# Replacements in an antibody Fv against a LysM domain-containing protein

The target was a LysM domain-containing protein from Micrococcales.

Target sequence: MHPPAPVARLVTGPSAPASTEVVVHRGDSLWTIARRDLGPGATDTEVAAAWPHWYAANRDVIGPDPDLLRPGQRLRAPVGAHP

Starting Fv, with heavy chain (HC) and light chain (LC) each numbered sequentially: VH: DVQLQESGPSLVKPSQTLSLTCSVTGDSISSGHWSWIRKFPGNRLEYMGYVTSEGSPLYNPSLKSRISITRDTSKNQYYLDLNSVTTEDTATYYCANLLKGYWGQGTLVTVSA VL: DIVLTQSPATLSVTPGNSVSLSCRASQSVIVMLHWYQQKSHESPRLLIKYADTLASGIPSRFSGSGSGTDFTLSINSVETEDFGMYFCQQLIGASRTFGGGTKLEIK

The predicted pose of the binder on its target:
């Protein structure tokens, strides 16, 4: 009997518990998703810096045009890259 | 088809404000990000800033104290104001939507006494 | 500011030959890099989005590659209409810096 993986791979879902998964809703853009992730105090400068990392992390799901999100897509929050 | 057209003065005196209009047809400026870019003599391009789909401006930090980008969605136009110009602001000014690949034809603005 | 360095400054080529243009960033721009062409008396034309995605209406002889700091625009079998200036632009920093350009000219 194998113990479950410590990363939450248990469900039909999961998404790793080390990363946040966001479901695209109608009307969402990477801008609005990044703003929500940053929270209500986020400046437009902070959102502008953040949304490209959302695209880079999810290019395989989103495809070649970051403006073409489809409702129901599941996006991973960008993981901080610490050099 | 989408068209962007710059309009405004071709000559501005030092210390004055340079004001330009971008008129957009074929798409709504309420959608996407709408930019101003300039090209100096010698082929150097500089990104100046943009207005977001929510109407908020974001500026190149090098211009932050002198630049204003605003819009009027009822006219489908957006605007550039650049204060306190010097001869070093002489350039061809373009309006653009960089993500969609739309560019105006450009308008040369000369700053001269 | 993120500085983009394009090389060479000028590239002379006989039509039919292939070329590669370089753009190097002073720090990572991930894949947030566009390539533009600008011919004399024209506005810039978007060629490549996000390092490697061909823009709509651009011939397939153009391609882009790279990520992070080192990017390449390739033109397979240069045609006479391809001569002009080529610029890269980063879209991650607020300055959204352009490179200094590469002039592609007939040999």

All structures and outcomes here were predicted by a model, and none was checked by experiment.

## Step 1

With HC T52→Y, HC L58→Y and LC Y50→D, the Fv ranked worse than the starting design, which remained the running best. Both HC residues had packed against target W31, and HC L58 also against target D44. LC Y50 had rested on target Y55 and P66 and made a backbone hydrogen bond with target R59. Aspartate would offer little of that aromatic surface, but the variant could not be placed reliably, so the cause stayed open.

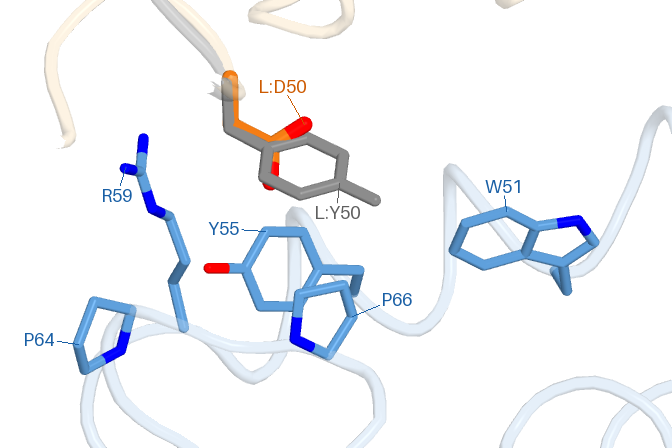
LC Y50→D laid onto the earlier pose, with the old side chain gray, the new one orange, and target W51, Y55, R59, P64 and P66 blue. In every panel, a dashed line is a polar contact in that particular model; the text counts only contacts that most of the models share.

## Step 2

HC E54→R, HC L99→Y and LC I30→R lowered computed binding and were dropped. LC I30 had packed against target H53, while HC E54 and L99 had only grazed target W31 and D67, respectively. The model found no dependable arrangement for the new complex. Trading a compact hydrophobic contact for a long, charged side chain may have contributed.

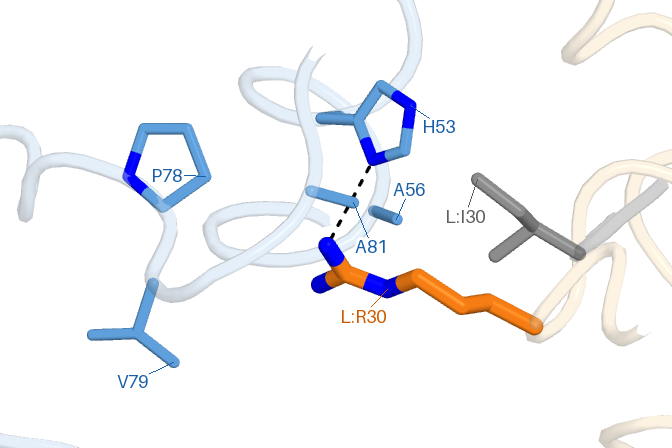
LC I30→R with target H53, A56, P78, V79 and A81.

## Step 3

HC K100→R alone left the ranking about the same and was not kept. Neither lysine nor arginine held a steady target contact from this CDR-H3 position. Elsewhere, LC I92 gained packing against target P52, without evident benefit.

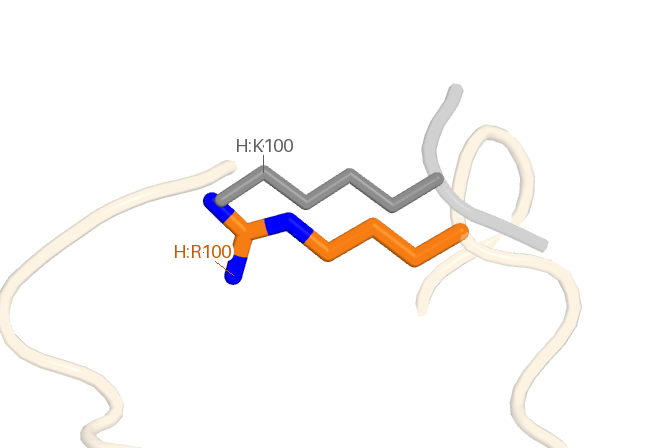
HC K100→R, with no target residue near enough to draw.

## Step 4

The pair HC E54→Y and LC Y50→K was predicted to impair binding and was discarded. HC E54 had only brushed target W31, whereas the ring of LC Y50 had lain against target Y55 and P66. The new contacts were uncertain. As in step 1, losing that ring was a plausible cost, though it was never tested alone.

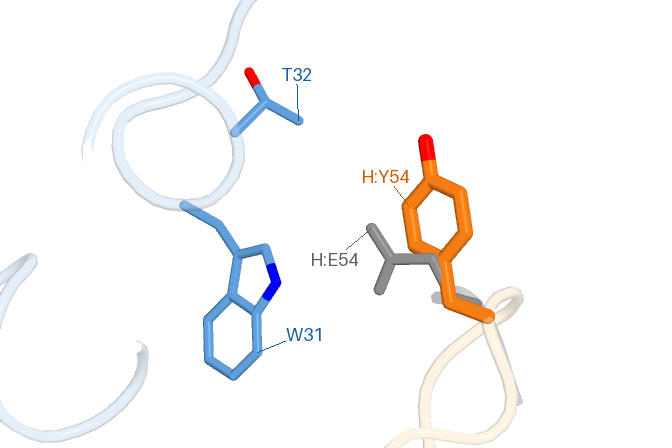
HC E54→Y laid onto the earlier pose, beside target W31 and T32.

## Step 5

A variant with HC H33→L and LC V31→Y was less likely to bind, by the model, so the starting design stayed. HC H33 had packed against target W31, and LC V31 had lightly touched target R59. No trustworthy pose emerged. Leucine may have matched the flat indole less well than histidine, or tyrosine may have been too bulky in CDR-L1.

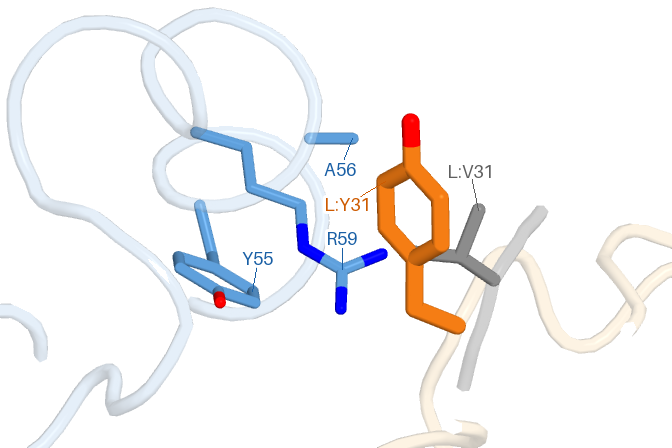
LC V31→Y with target Y55, A56 and R59.

## Step 6

With HC G55→A and HC L58→I, computed binding went up, and this variant became the running best. In CDR-H2, glycine had made no steady contact, whereas alanine packed against target W31. Isoleucine kept the leucine's contact with target W31 and exchanged target D44 for A48. Extra nonpolar surface against the tryptophan was a reasonable explanation, although the two replacements were not separated.

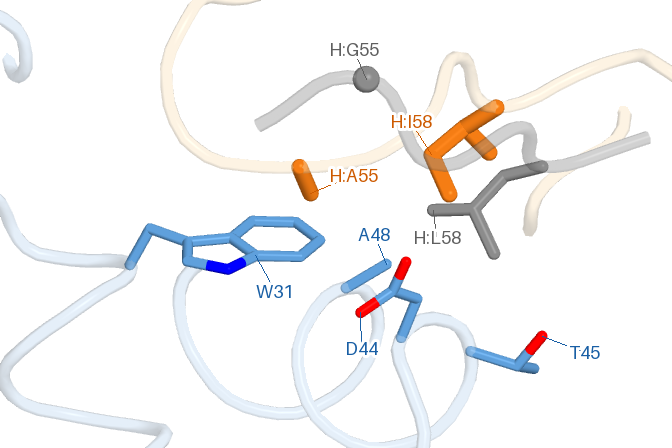
HC L58→I and HC G55→A with target W31, D44, T45 and A48.

## Step 7

HC I58→L, HC L98→N and HC K100→R together left computed binding essentially unchanged, and the step 6 design remained the running best. The restored leucine held target W31 but lost A48, and HC position 98 had no steady contact before or after. HC R100 formed a salt bridge with target D67. Gains and losses may have cancelled, or each may have mattered little.

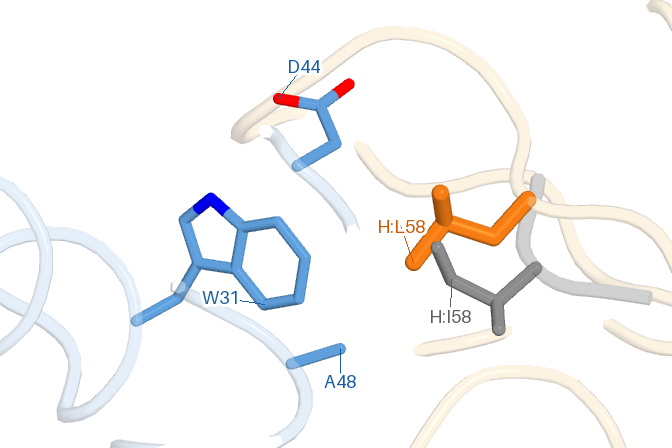
HC I58→L with target W31, D44 and A48.

## Step 8

Combining LC I30→V with LC D52→G gave a design that ranked worse and was set aside. LC I30 had packed against target H53, and LC D52 had formed a salt bridge with target R59. The model could not settle on a pose, but chemistry suggested two costs: valine has less reach than isoleucine, and glycine has no charge to pair with arginine.

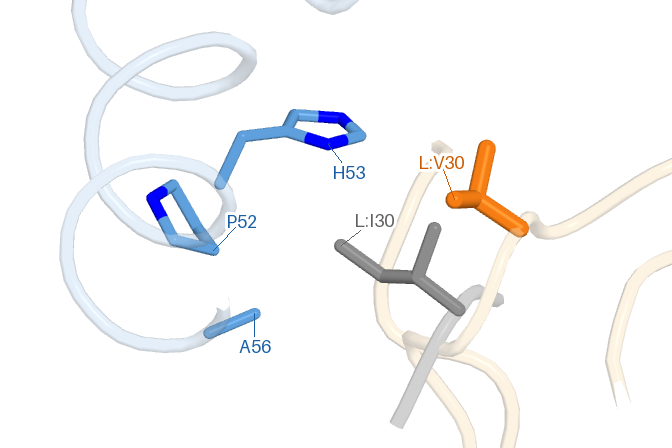
LC I30→V with target P52, H53 and A56.

## Step 9

HC Y50→H and HC E54→L made binding less likely, by the model, and neither was kept. In the running best, HC E54 hydrogen-bonded to target S29 and packed against S29 and W31, while HC Y50 only skimmed target W31 and W51. A leucine side chain cannot form that hydrogen bond, which may have mattered, though the variant's placement was too uncertain to tell.

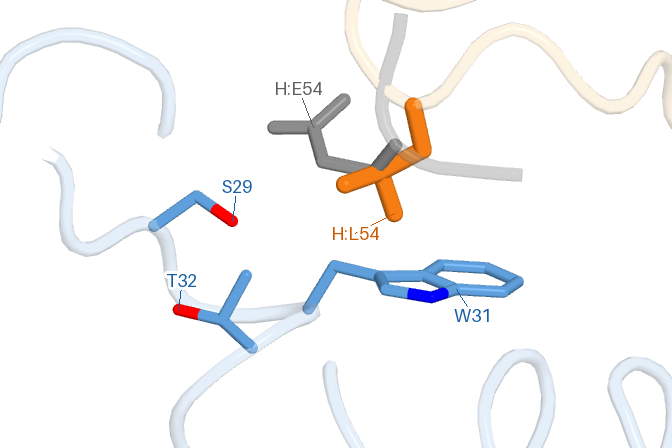
HC E54→L laid onto the earlier pose, beside target S29, W31 and T32.

## Step 10

The single replacement LC V31→S sent computed binding down and was rejected. Valine had packed against target R59 in the running best, and with serine the complex was no longer predicted with confidence. The position seemed to need nonpolar bulk, perhaps because even a charged arginine offers a hydrocarbon stretch to pack against.

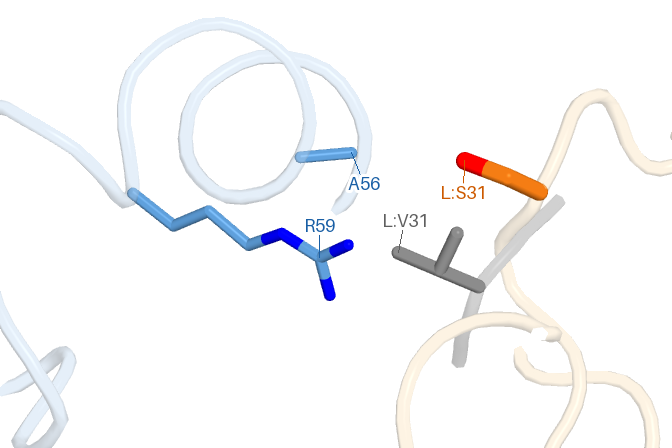
LC V31→S with target A56 and R59.

## Step 11

With HC S31→R and HC K100→R, the design ranked about level with the running best and did not displace it. Neither position contacted the target steadily before or after, although HC A55 gained packing against target D44. Added positive charge without a partner appeared to bring nothing.

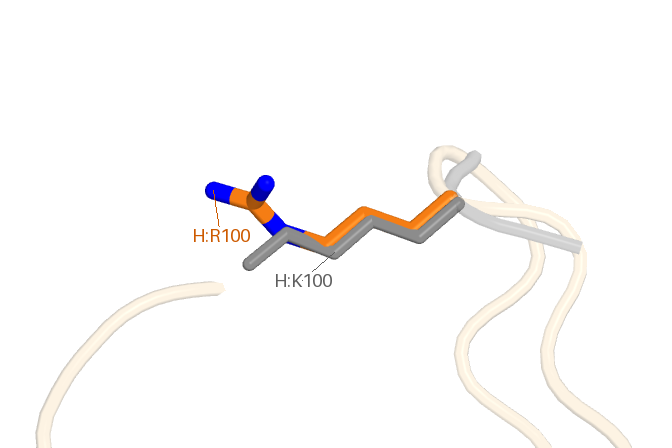
HC K100→R with the old binder laid onto the new pose and no target residue within drawing range.

## Step 12

HC I58→L, HC K100→R and LC R96→Y raised computed binding by a large margin, and all three entered the running best. HC L58 packed against target W31 and D44, where isoleucine had met W31 and A48. HC R100 formed salt bridges with target D65 and D67, an acidic loop that lysine had not engaged. Elsewhere, HC A55 gained packing on target D44, HC L99 packed against target W51, and LC G93 made a backbone-to-backbone hydrogen bond with target A48.

LC position 96 only grazed target W51 as either residue, so its own contacts did not explain the gain. Yet both HC replacements had appeared in step 7 without benefit, which pointed toward the tyrosine. It may have helped the neighbouring loops settle against the target.

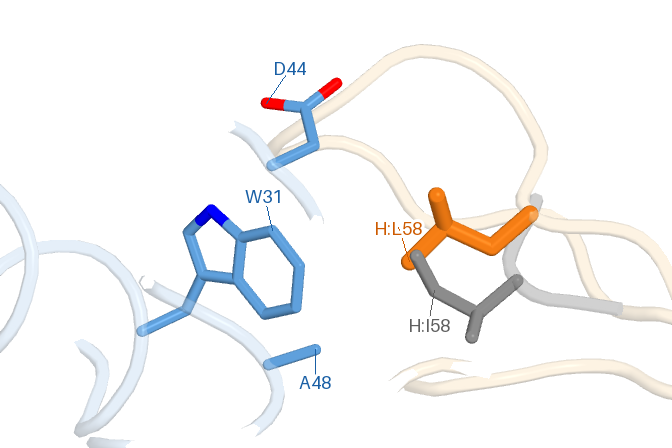
HC I58→L with target W31, D44 and A48.

## Step 13

HC L99→R made no appreciable difference to predicted binding, so leucine stayed. Arginine preserved the packing against target W51 and formed a salt bridge with target D67, and LC T53 gained packing on target P64. However, HC R100 lost its own bridge to that aspartate. The charge pair had apparently just moved from one arginine to the next.

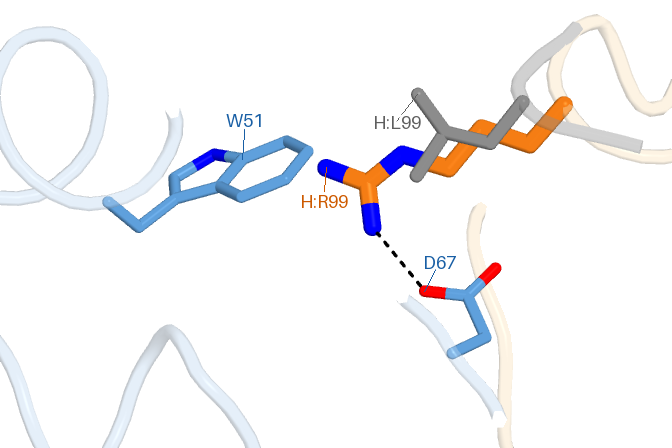
HC L99→R with target W51 and D67.

## Step 14

The variant carrying HC G32→K, HC S56→Y and LC I30→S ranked far worse and was dropped. LC I30 had packed against target P52, H53 and A56, whereas serine scarcely reached A56. HC K32 lost the glycine's faint contact with target D67. HC Y56 now packed on target D44 and HC T52 on target W31, but HC E54 lost its hydrogen bond to target S29, and HC A55 left target W31 and D44. Both the lost hydrophobic patch and a disturbed CDR-H2 probably contributed.

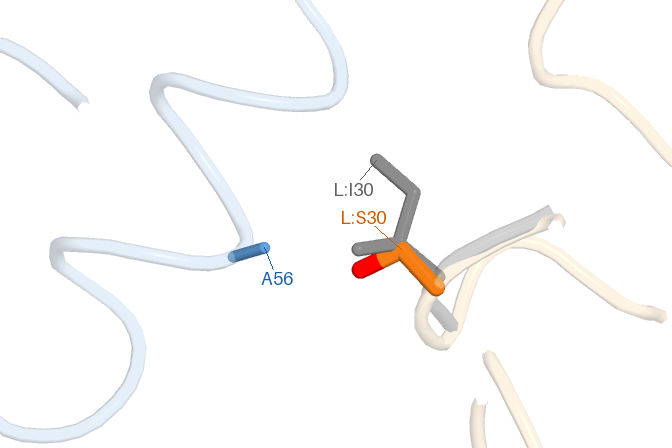
LC I30→S beside target A56, with the old binder laid onto the new pose.

## Step 15

HC L58→E with LC G93→F was predicted to impair binding severely, and the running best stood. HC L58 had packed against target W31 and D44, and the backbone of LC G93 had bonded to that of target A48. No reliable complex was obtained. Glutamate could have been repelled by target D44, and phenylalanine could have blocked the close approach of the backbones.

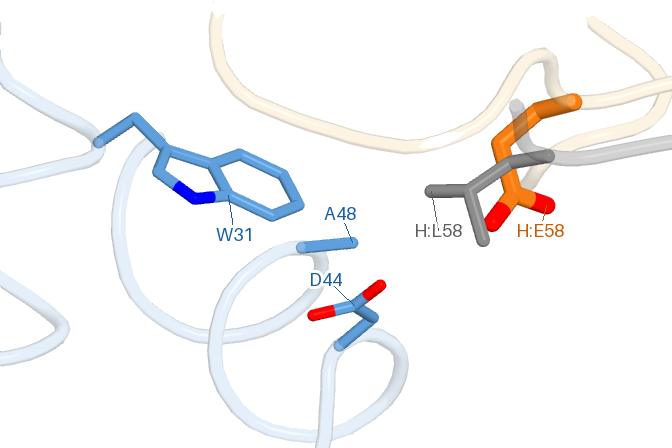
HC L58→E with target W31, D44 and A48.

## Step 16

HC L98→N alone ranked better and was carried into the running best. Neither residue made a steady target contact, but LC I92 gained packing against target A49. The effect was presumably indirect, perhaps through the shape of CDR-H3. This design also differed from the step 7 variant only by LC R96→Y, which isolated a predicted benefit of that tyrosine in this background.

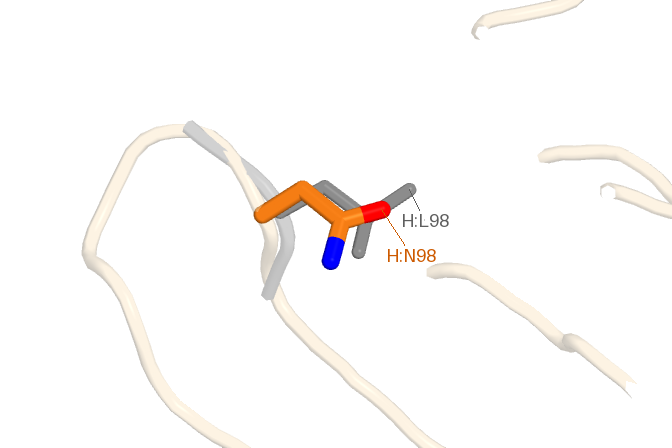
HC L98→N, with no target residue close enough to show.

## Step 17

After HC L99→N, LC L33→I and LC I92→L, computed binding went down, and the step 16 design was retained. HC L99 had packed against target W51, whereas asparagine only brushed target W51 and D67. LC position 92 kept its packing on target A49 and P52, and LC position 33 had no steady contact either way. Reduced cover of the tryptophan was the likeliest cause, consistent with step 13, where arginine kept that packing and was tolerated.

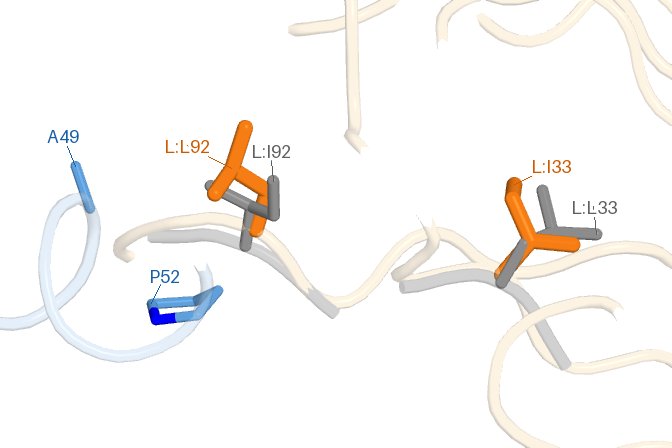
LC I92→L and LC L33→I with target A49 and P52.

## Step 18

HC Y50→K, LC D52→S and LC G93→T left the Fv far less likely to bind, by the model, and were not adopted. LC S52 lost the salt bridge with target R59, and LC T93 lost the backbone hydrogen bond with target A48. HC position 50 remained only marginally in touch with target W31.

CDR-H2 contacts also shifted. HC E54 exchanged its hydrogen bond to target S29 for one to W31 and a salt bridge with target R35. HC T52 gained packing on target W31, while HC A55 lost target W31 and D44. The new contacts evidently did not make up for the losses, though no single replacement could be blamed.

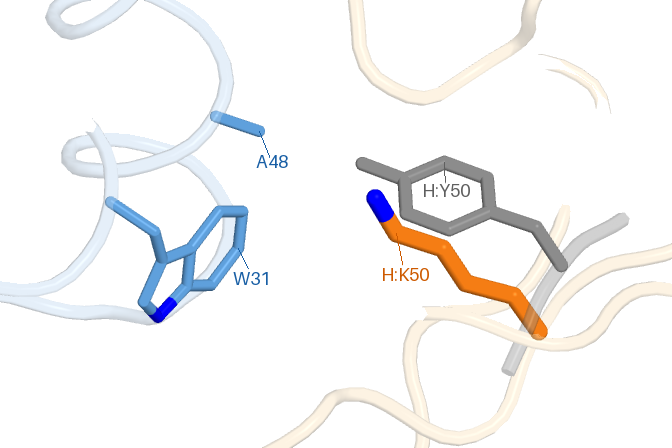
HC Y50→K with target W31 and A48.

## The final design and what the predictions favored

The best design overall came from step 16 and ranked far better than the start. It carried HC G55→A, HC L98→N, HC K100→R and LC R96→Y.

Final sequence: VH: DVQLQESGPSLVKPSQTLSLTCSVTGDSISSGHWSWIRKFPGNRLEYMGYVTSEASPLYNPSLKSRISITRDTSKNQYYLDLNSVTTEDTATYYCANNLRGYWGQGTLVTVSA VL: DIVLTQSPATLSVTPGNSVSLSCRASQSVIVMLHWYQQKSHESPRLLIKYADTLASGIPSRFSGSGSGTDFTLSINSVETEDFGMYFCQQLIGASYTFGGGTKLEIK

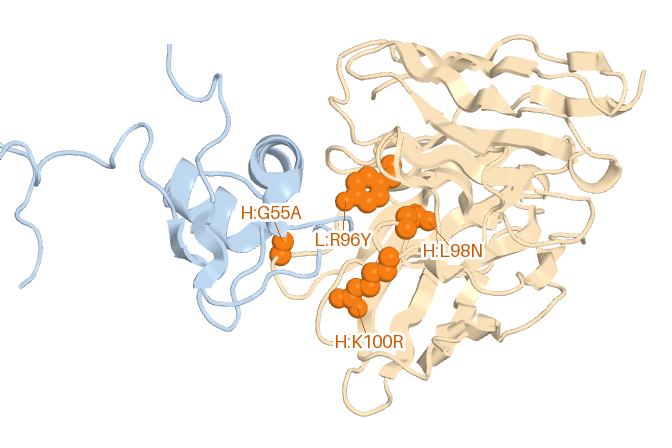
The whole final complex, with the target pale blue, the binder pale orange and the side chains that differ from the start as orange spheres.

In the confidently modelled final interface, the predictions favored nonpolar cover for two target tryptophans. Target W31 was met by a small alanine at HC 55, an aliphatic residue at HC 58, and HC E54. Target W51 was met by LC M32 and by HC 99, where leucine or the long side chain of arginine served. Hydrophobic LC I30, V31 and I92 lined the helical surface at target A49, P52, H53 and A56, while aromatic LC Y50 lay against target Y55 and P66.

The favored polar residues had specific partners: acidic LC D52 and hydrogen-bonding LC T53 with target R59, basic HC R100 with target D67, and HC E54 with target S29. Backbone hydrogen bonds joined HC S56 to target D44 and LC G93 to target A48. Tyrosine at LC 96 and asparagine at HC 98 were also preferred, despite little or no direct contact.

The predictions argued most directly against serine at LC 31. With less certainty, because the replacements came in groups, they also disfavored smaller or charged residues at LC 30, loss of the ring at LC 50, loss of the acids at LC 52 and HC 54, a short polar residue at HC 99, an acid at HC 58, and bulk in place of glycine at LC 93.